The target is a MOSC domain-containing protein from Sulfurovum, possibly a single domain of it.

Target sequence: MKKVGKVCALFTLDKEIKAPYRQTLLTLDCQGIHDDKHYGSMMERTVLISSTESYTLIKEKIGILIPYGYLGKNLLIDFNPCNLPLGTQLKIGDTLLEIMQNCTLYNHLSTLNKRIPKLLKDDRGIFAKVVQLGHIHQEDTIFLLDTAS

Starting minibinder sequence: MAELIEFIQRKSKKGNYILGFIYKRDDGSFKAVIYNTDKEGKDFERLATIKSDDLDELERLVLERLDEYAEKF

Modelled complex:
Amino acid sequence: MKKVGKVCALFTLDKEIKAPYRQTLLTLDCQGIHDDKHYGSMMERTVLISSTESYTLIKEKIGILIPYGYLGKNLLIDFNPCNLPLGTQLKIGDTLLEIMQNCTLYNHLSTLNKRIPKLLKDDRGIFAKVVQLGHIHQEDTIFLLDTAS
Amino acid sequence: MAELIEFIQRKSKKGNYILGFIYKRDDGSFKAVIYNTDKEGKDFERLATIKSDDLDELERLVLERLDEYAEKF
């Protein structure tokens, strides 16, 4: 089990309001994140992970600051997860998450700035499913599990 | 339901960011929220909420407040 990063911020997303809610803790079960709009949806798409690298890229290339959470993901981490293979398992807090596919089609970002959707082509975030339920806290360490368990 | 229709920002005198978000609400009214955030977008605090039935008025009030906060923070 190898340390690969940390949780920088946590958010739940509202079905009605397009603003994220900052949280210090998320509660996860097999249906996803409690109080989140994706809870009880497709298991492979219930947890959304983004990287601080996406926010940095926007600031460096466009010159604007997007507040954390406004790229529309639940779990903000300090490394880019989009190159992790399908089925990669991450231990985060009490939970075990399994990496699914990259996020696609995120047109809400054009309201923030029209250049963002294209700029983040390889940095749009990634879906995960919950393998082991539990809690994730802000600043939790992220461990990559070995495939030869 | 509220739909984000405008996002505006100013860099403050001290290097923070003052962010304005304008939403259209289901009842046809508008709401703006203004934040101060650190230089990295990690932490932010709400400075104001402004409601109006007139989008042009709200945009003017938001721009005025952003400019004022940018000089303050």

All structures and effects on binding described here are computational predictions, not measurements.

With the starting design as the parent, the first mutant carries F7→E and L19→V. On the binder's first strand, F7 rests against target I66 and L112, and on its second, L19 lies against target L65 and P67. Predicted binding is weaker. The mutant has no reliable bound position, plausibly because glutamate brings a charge to a hydrophobic patch, although the two mutations cannot be separated.

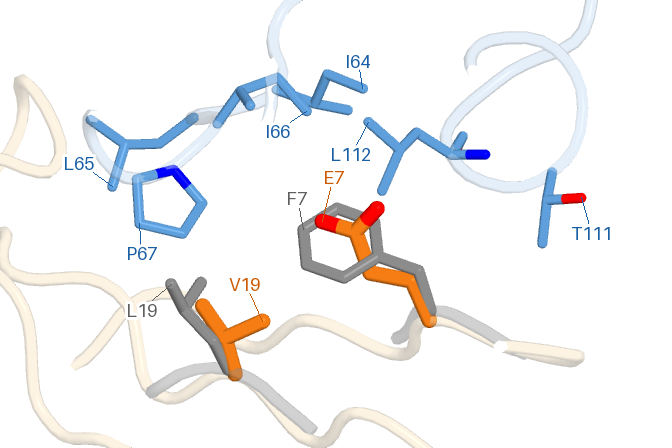
F7→E and L19→V laid onto the parent's pose near target I66, P67 and L112, with old side chains gray, new ones orange and target residues blue. Each close-up shows one of several predicted models, with close polar atoms joined by dashes; the text follows the consensus of the predictions, so the two can differ.

L4→S, L19→A and K42→Q come next. Besides L19, these replace L4, which contacts target T111, and the loop residue K42, which lies against target Y68 and hydrogen-bonds through its backbone to target R22. The combination is predicted to diminish binding. Its placement is uncertain, and the nonpolar surface lost with both leucines may be responsible.

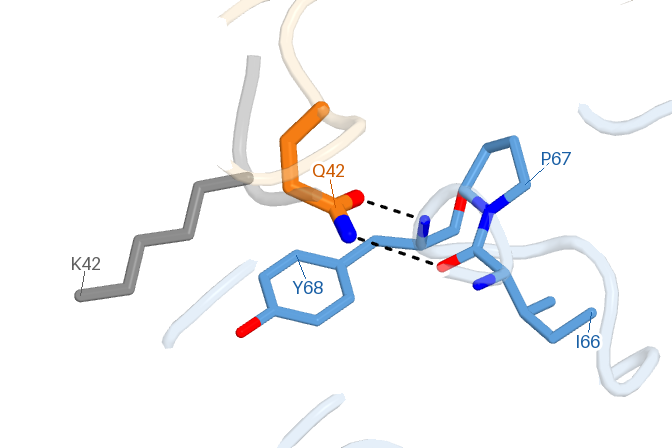
K42→Q with target I66, P67 and Y68.

I5→N and F7→R both alter the first strand, where I5 only grazes target T111 and F7 covers target I66 and L112. This mutant is predicted to bind more weakly. No dependable complex emerges, which suggests that the hydrophobic patch tolerates a positive charge no better than a negative one, though I5→N may contribute.

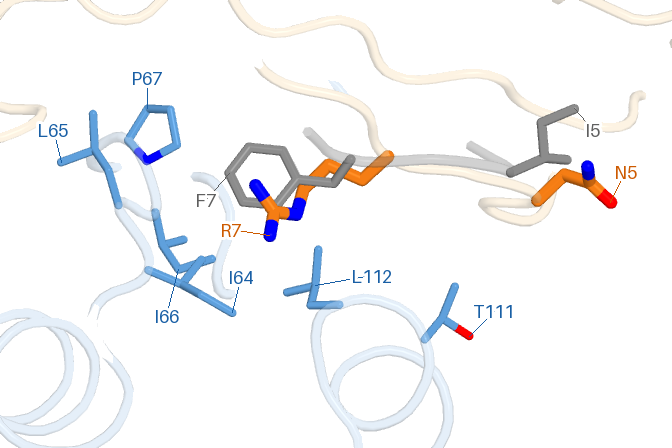
F7→R and I5→N near target I66, T111 and L112.

M1→N and Y17→Q replace the N-terminal methionine, which touches target E16, and a second-strand tyrosine that lies against target K59 and L65. Predicted binding is weaker, and the binding mode is unresolved. The smaller amide side chains probably offer less packing surface than the methionine and the aromatic ring.

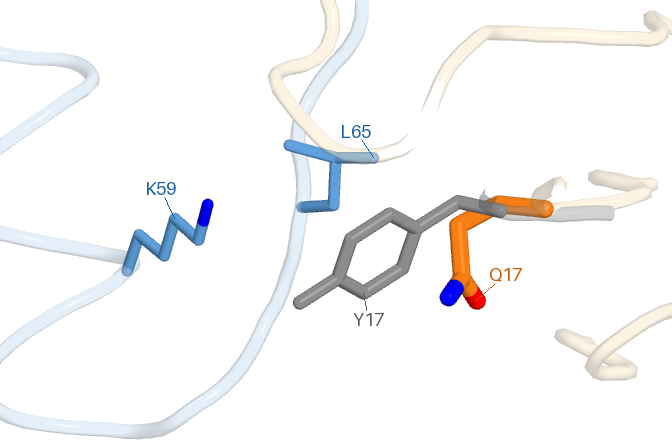
Y17→Q with target K59 and L65.

Another mutant combines M1→L, Q9→K and D43→E. In the parent, M1 meets target E16, Q9 contacts target I64 and hydrogen-bonds to the backbone of L65, and D43 forms a salt bridge with target R22. These mutations are predicted to diminish binding, so the starting design remains the parent. The mutant cannot be placed with confidence. One possible cause is that lysine, unlike glutamine, cannot both donate and accept hydrogen bonds with its side chain.

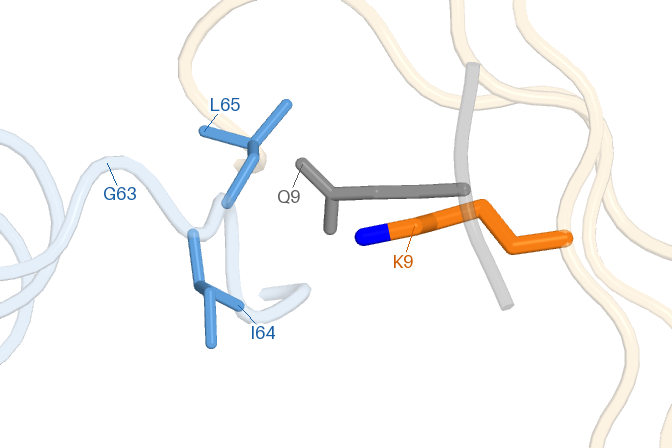
Q9→K with target G63, I64 and L65.

E6→G is paired with F44→Y. E6 brushes target T111, while F44, on the fourth strand, sits against target P67. Predicted binding is much stronger, and this mutant becomes the parent. Y44 keeps the P67 contact, extends to target Y70 and hydrogen-bonds to the backbone of target Y68. Binder Y35 also gains a hydrogen bond to Y70, while G6 stays marginal. The added hydroxyl likely anchors an already well-placed ring, but no mutant separates its effect from that of E6→G.

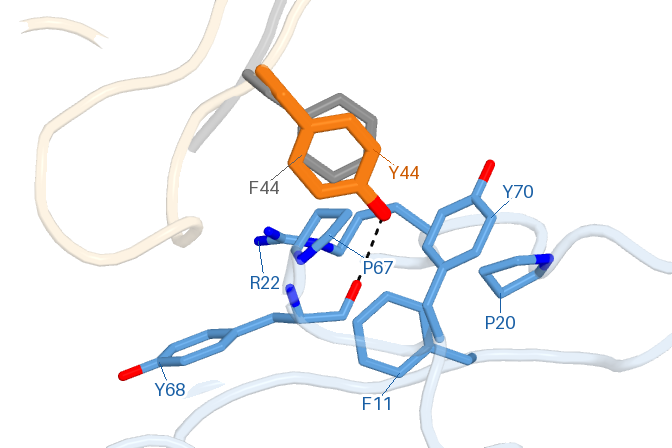
F44→Y with target P67, Y68 and Y70.

A2→L, F7→L and Y35→F alter the backbone pairing of A2 with target E16, the ring over target I66 and L112, and the third-strand hydrogen bond to target Y70, respectively. The mutant has weaker predicted binding. L2 loses the pairing and only skims target K18, L7 shifts to target I64, and F35 touches Y70 without a hydrogen bond. Binder L4 trades its packing against target T111 for a backbone hydrogen bond, and binder Q9 gives up packing against I64 while gaining a bond to the target G63 backbone. The first strand appears to settle differently, perhaps because leucine cannot fill the ring's place.

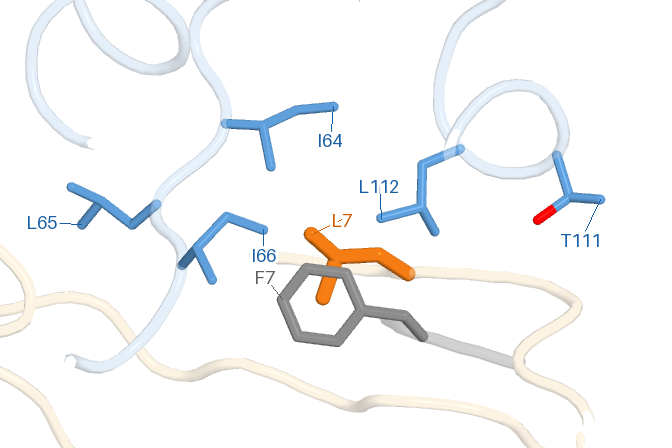
F7→L with target I64, I66 and L112.

Q9→I and G41→M affect two residues that hydrogen-bond to the target's main chain, Q9 at L65 and the loop residue G41, through its own backbone, at Y68. Predicted binding is much weaker. No trustworthy arrangement is found. Isoleucine has no polar side chain to make the first bond, and methionine may crowd the second.

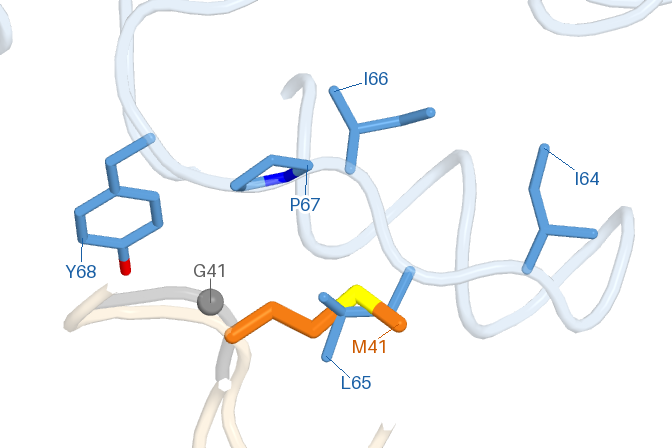
G41→M laid onto the parent's pose near target I66, P67 and Y68.

D38→T and D43→T change loop aspartates that, in this parent, make only glancing contact with target L65 and R22, respectively. The pair is predicted to diminish binding sharply, leaving the complex poorly defined. Such slight contacts do not explain the loss, although the aspartates may help shape the binder's loop.

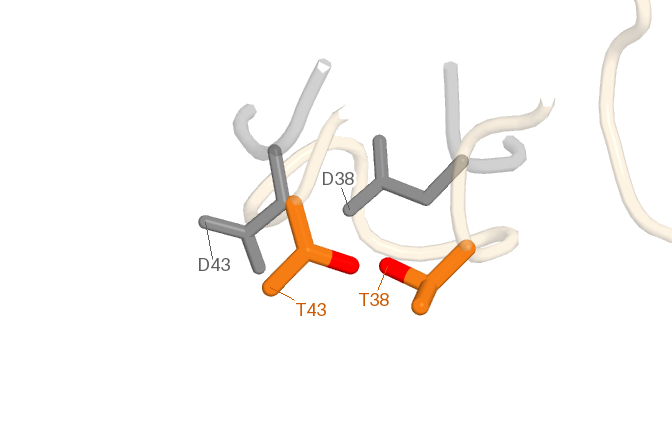
D38→T and D43→T, with no target residue close enough to be drawn.

The next mutant carries A2→R, F21→L and Y44→Q. A2 pairs with the backbone of target E16. F21, on the second strand, and Y44 both lie against target P67 and Y70, with Y44 also bonding to the target Y68 backbone. Predicted binding is far weaker, and the binder's position is uncertain. Aromatic rings stack well against proline and tyrosine, so removing both is a likely cause.

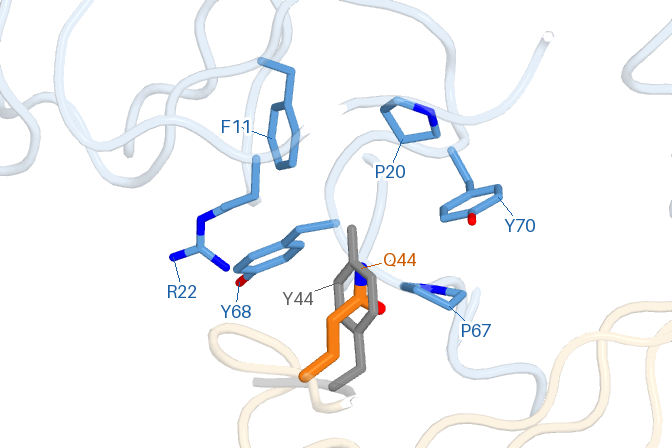
Y44→Q with target P67, Y68 and Y70.

F21→I, D38→W and D43→Y replace the ring beside target P67 and Y70 and the aspartates at the fringe of target L65 and R22. Together they are predicted to diminish binding greatly. No clear docking results. Branched isoleucine may be a poor substitute for a flat ring, and the bulky newcomers may distort the loop.

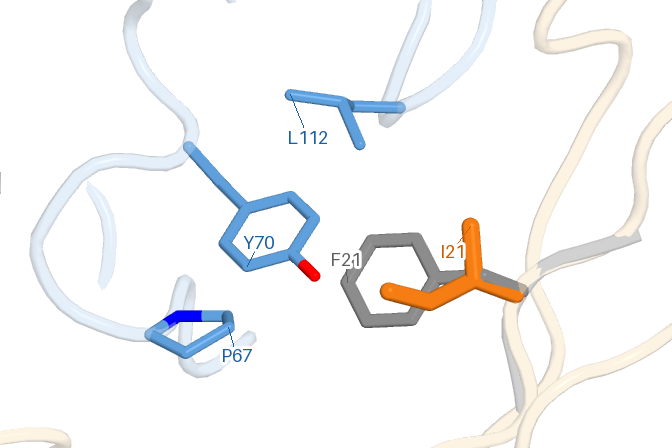
F21→I laid onto the parent's pose with target P67, Y70 and L112.

In the mutant with M1→H, I5→L and E40→W, the original methionine contacts target E16, I5 grazes target T111, and the loop residue E40 lightly touches target L65, I66 and Y68. Predicted binding is much weaker. The model gives no reliable complex, and the mostly slight original contacts do not reveal which mutation is responsible.

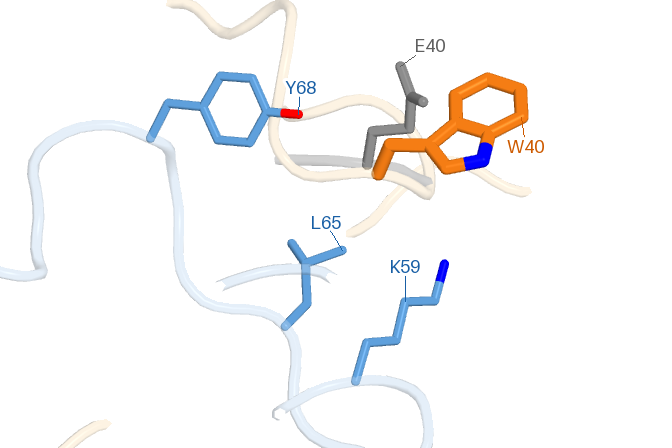
E40→W with target K59, L65 and Y68.

Y17→V and E40→K replace the tyrosine resting on target L65 and the glutamate bordering target L65, I66 and Y68. This mutant is predicted to bind far more weakly, without a well-defined orientation. Valine may be too short to cover L65, and the charge reversal may be unfavorable near target K59.

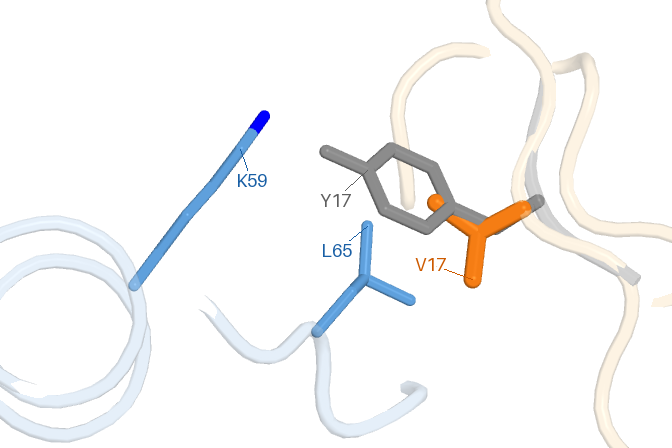
Y17→V laid onto the parent's pose with target K59 and L65.

D38→Y and G41→N both fall in one binder loop, where D38 skims target L65 and G41 pairs with the backbone of target Y68. A large drop in binding is predicted, and the bound arrangement is unresolved. The loop may need glycine's conformational freedom to reach Y68, though the loss of D38 could also matter.

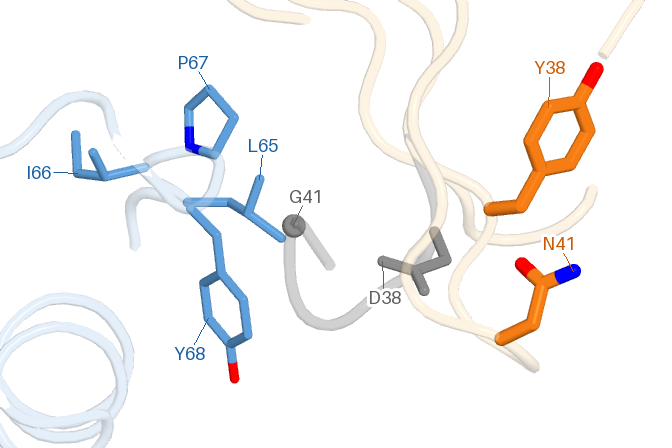
G41→N and D38→Y laid onto the parent's pose near target L65, P67 and Y68.

F21→R and G41→S revisit the ring against target P67 and Y70 and the glycine paired with target Y68. Predicted binding is again much weaker, so the parent remains the design with G6 and Y44. This mutant also lacks a dependable placement. Arginine likely suits the ring's nonpolar site poorly, and even serine may be too much at position 41, but neither is tested alone.

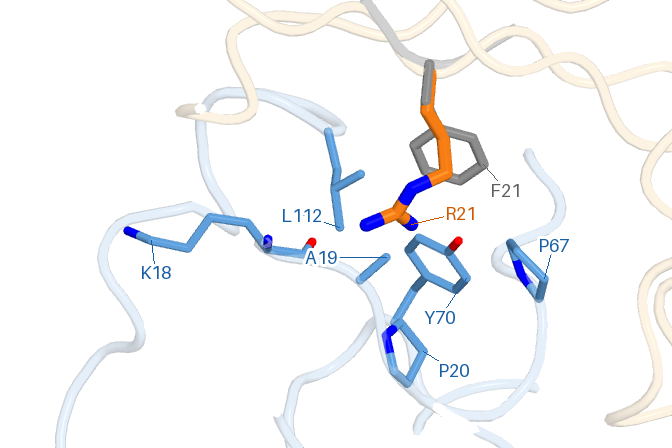
F21→R laid onto the parent's pose with target P20, P67 and Y70.

L19→V is now combined with V33→I and T37→V, both on the third strand. L19 lies against target L65 and P67, V33 has no consistent target contact, and T37 just reaches L65. These mutations are predicted to boost binding greatly, and the mutant becomes the parent. V37 fits against L65 and P67, V19 only brushes P67, and I33 still makes no regular contact. Binder F7 gains contact with P67, and binder E40 now rests against target Y68 and hydrogen-bonds to it. Replacing threonine's hydroxyl with a methyl group plausibly lets position 37 take over the hydrophobic role of L19. That could explain why shortening L19 is tolerated here, unlike in the earlier mutants that retained T37, although no mutation is isolated.

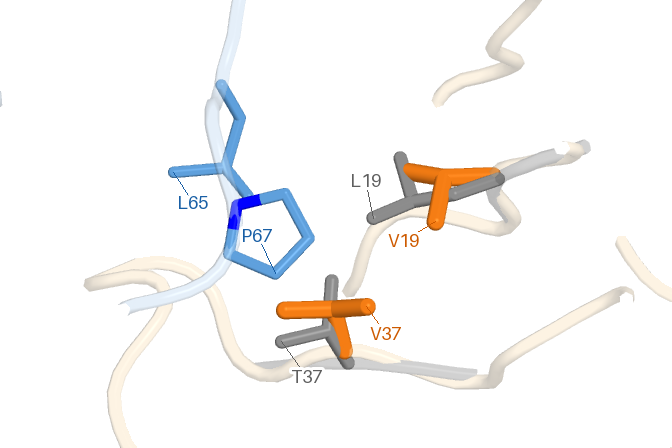
L19→V and T37→V with target L65 and P67.

A2→V, F7→Y and E40→F follow. In the parent, A2 pairs with the target E16 backbone, F7 contacts target I66, P67 and L112, and E40 both touches and hydrogen-bonds to target Y68. Predicted binding is essentially unchanged, and the parent is kept. Y7 retains I66 and L112 and adds a hydrogen bond to the target L65 backbone, but no longer packs against P67. V2 and F40 lose their predecessors' hydrogen bonds and make only light contacts, and binder L4 loses its contact with target H108. The new bond may offset these losses, consistent with position 7 accepting an aromatic ring.

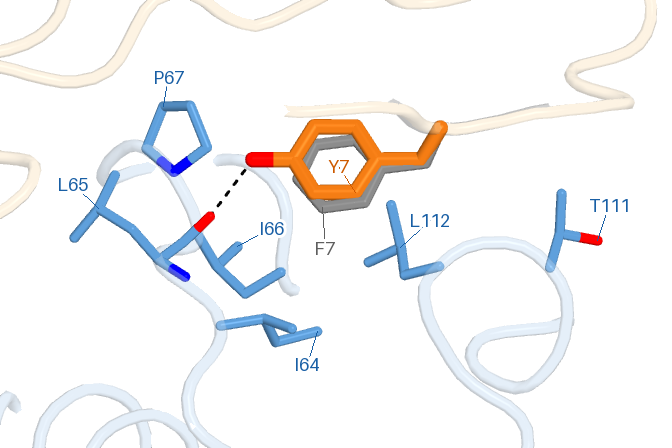
F7→Y with target L65, I66, P67 and L112.

The best design overall carries E6→G, L19→V, V33→I, T37→V and F44→Y. Its interface is modelled with confidence, and its predicted binding is much stronger than that of the starting design.

Final sequence: MAELIGFIQRKSKKGNYIVGFIYKRDDGSFKAIIYNVDKEGKDYERLATIKSDDLDELERLVLERLDEYAEKF

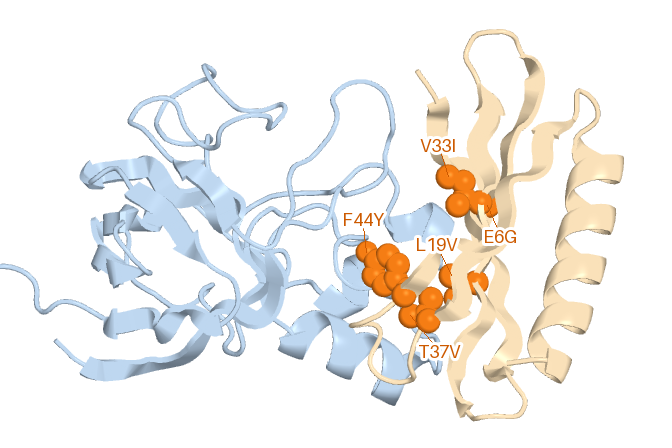
The final complex, with the target pale blue, the binder pale orange and side chains that differ from the start as orange spheres.

The predictions favor a binder that covers the target loop from I64 to Y70 with hydrophobic side chains while hydrogen-bonding to its exposed backbone. Aromatic residues are favored at binder position 7, against target I66 and L112, at 17, against K59 and L65, and at 21, against P67 and Y70. Tyrosines at binder positions 35 and 44 add hydrogen bonds to target Y70 and the Y68 backbone, and valine at 37, alongside valine at 19, suits target L65 and P67. The favored design also keeps binder A2 paired with target E16, L4 against H108 and T111, Q9 bonded to the L65 backbone, and E40, G41 and K42 around Y68.

The predictions disfavor charged or aliphatic replacements for the rings at binder positions 7 and 21, smaller residues at 17, any tested side chain at 41, and replacement of the loop aspartates D38 and D43. Because every mutant carries several mutations, these preferences are inferences from combinations.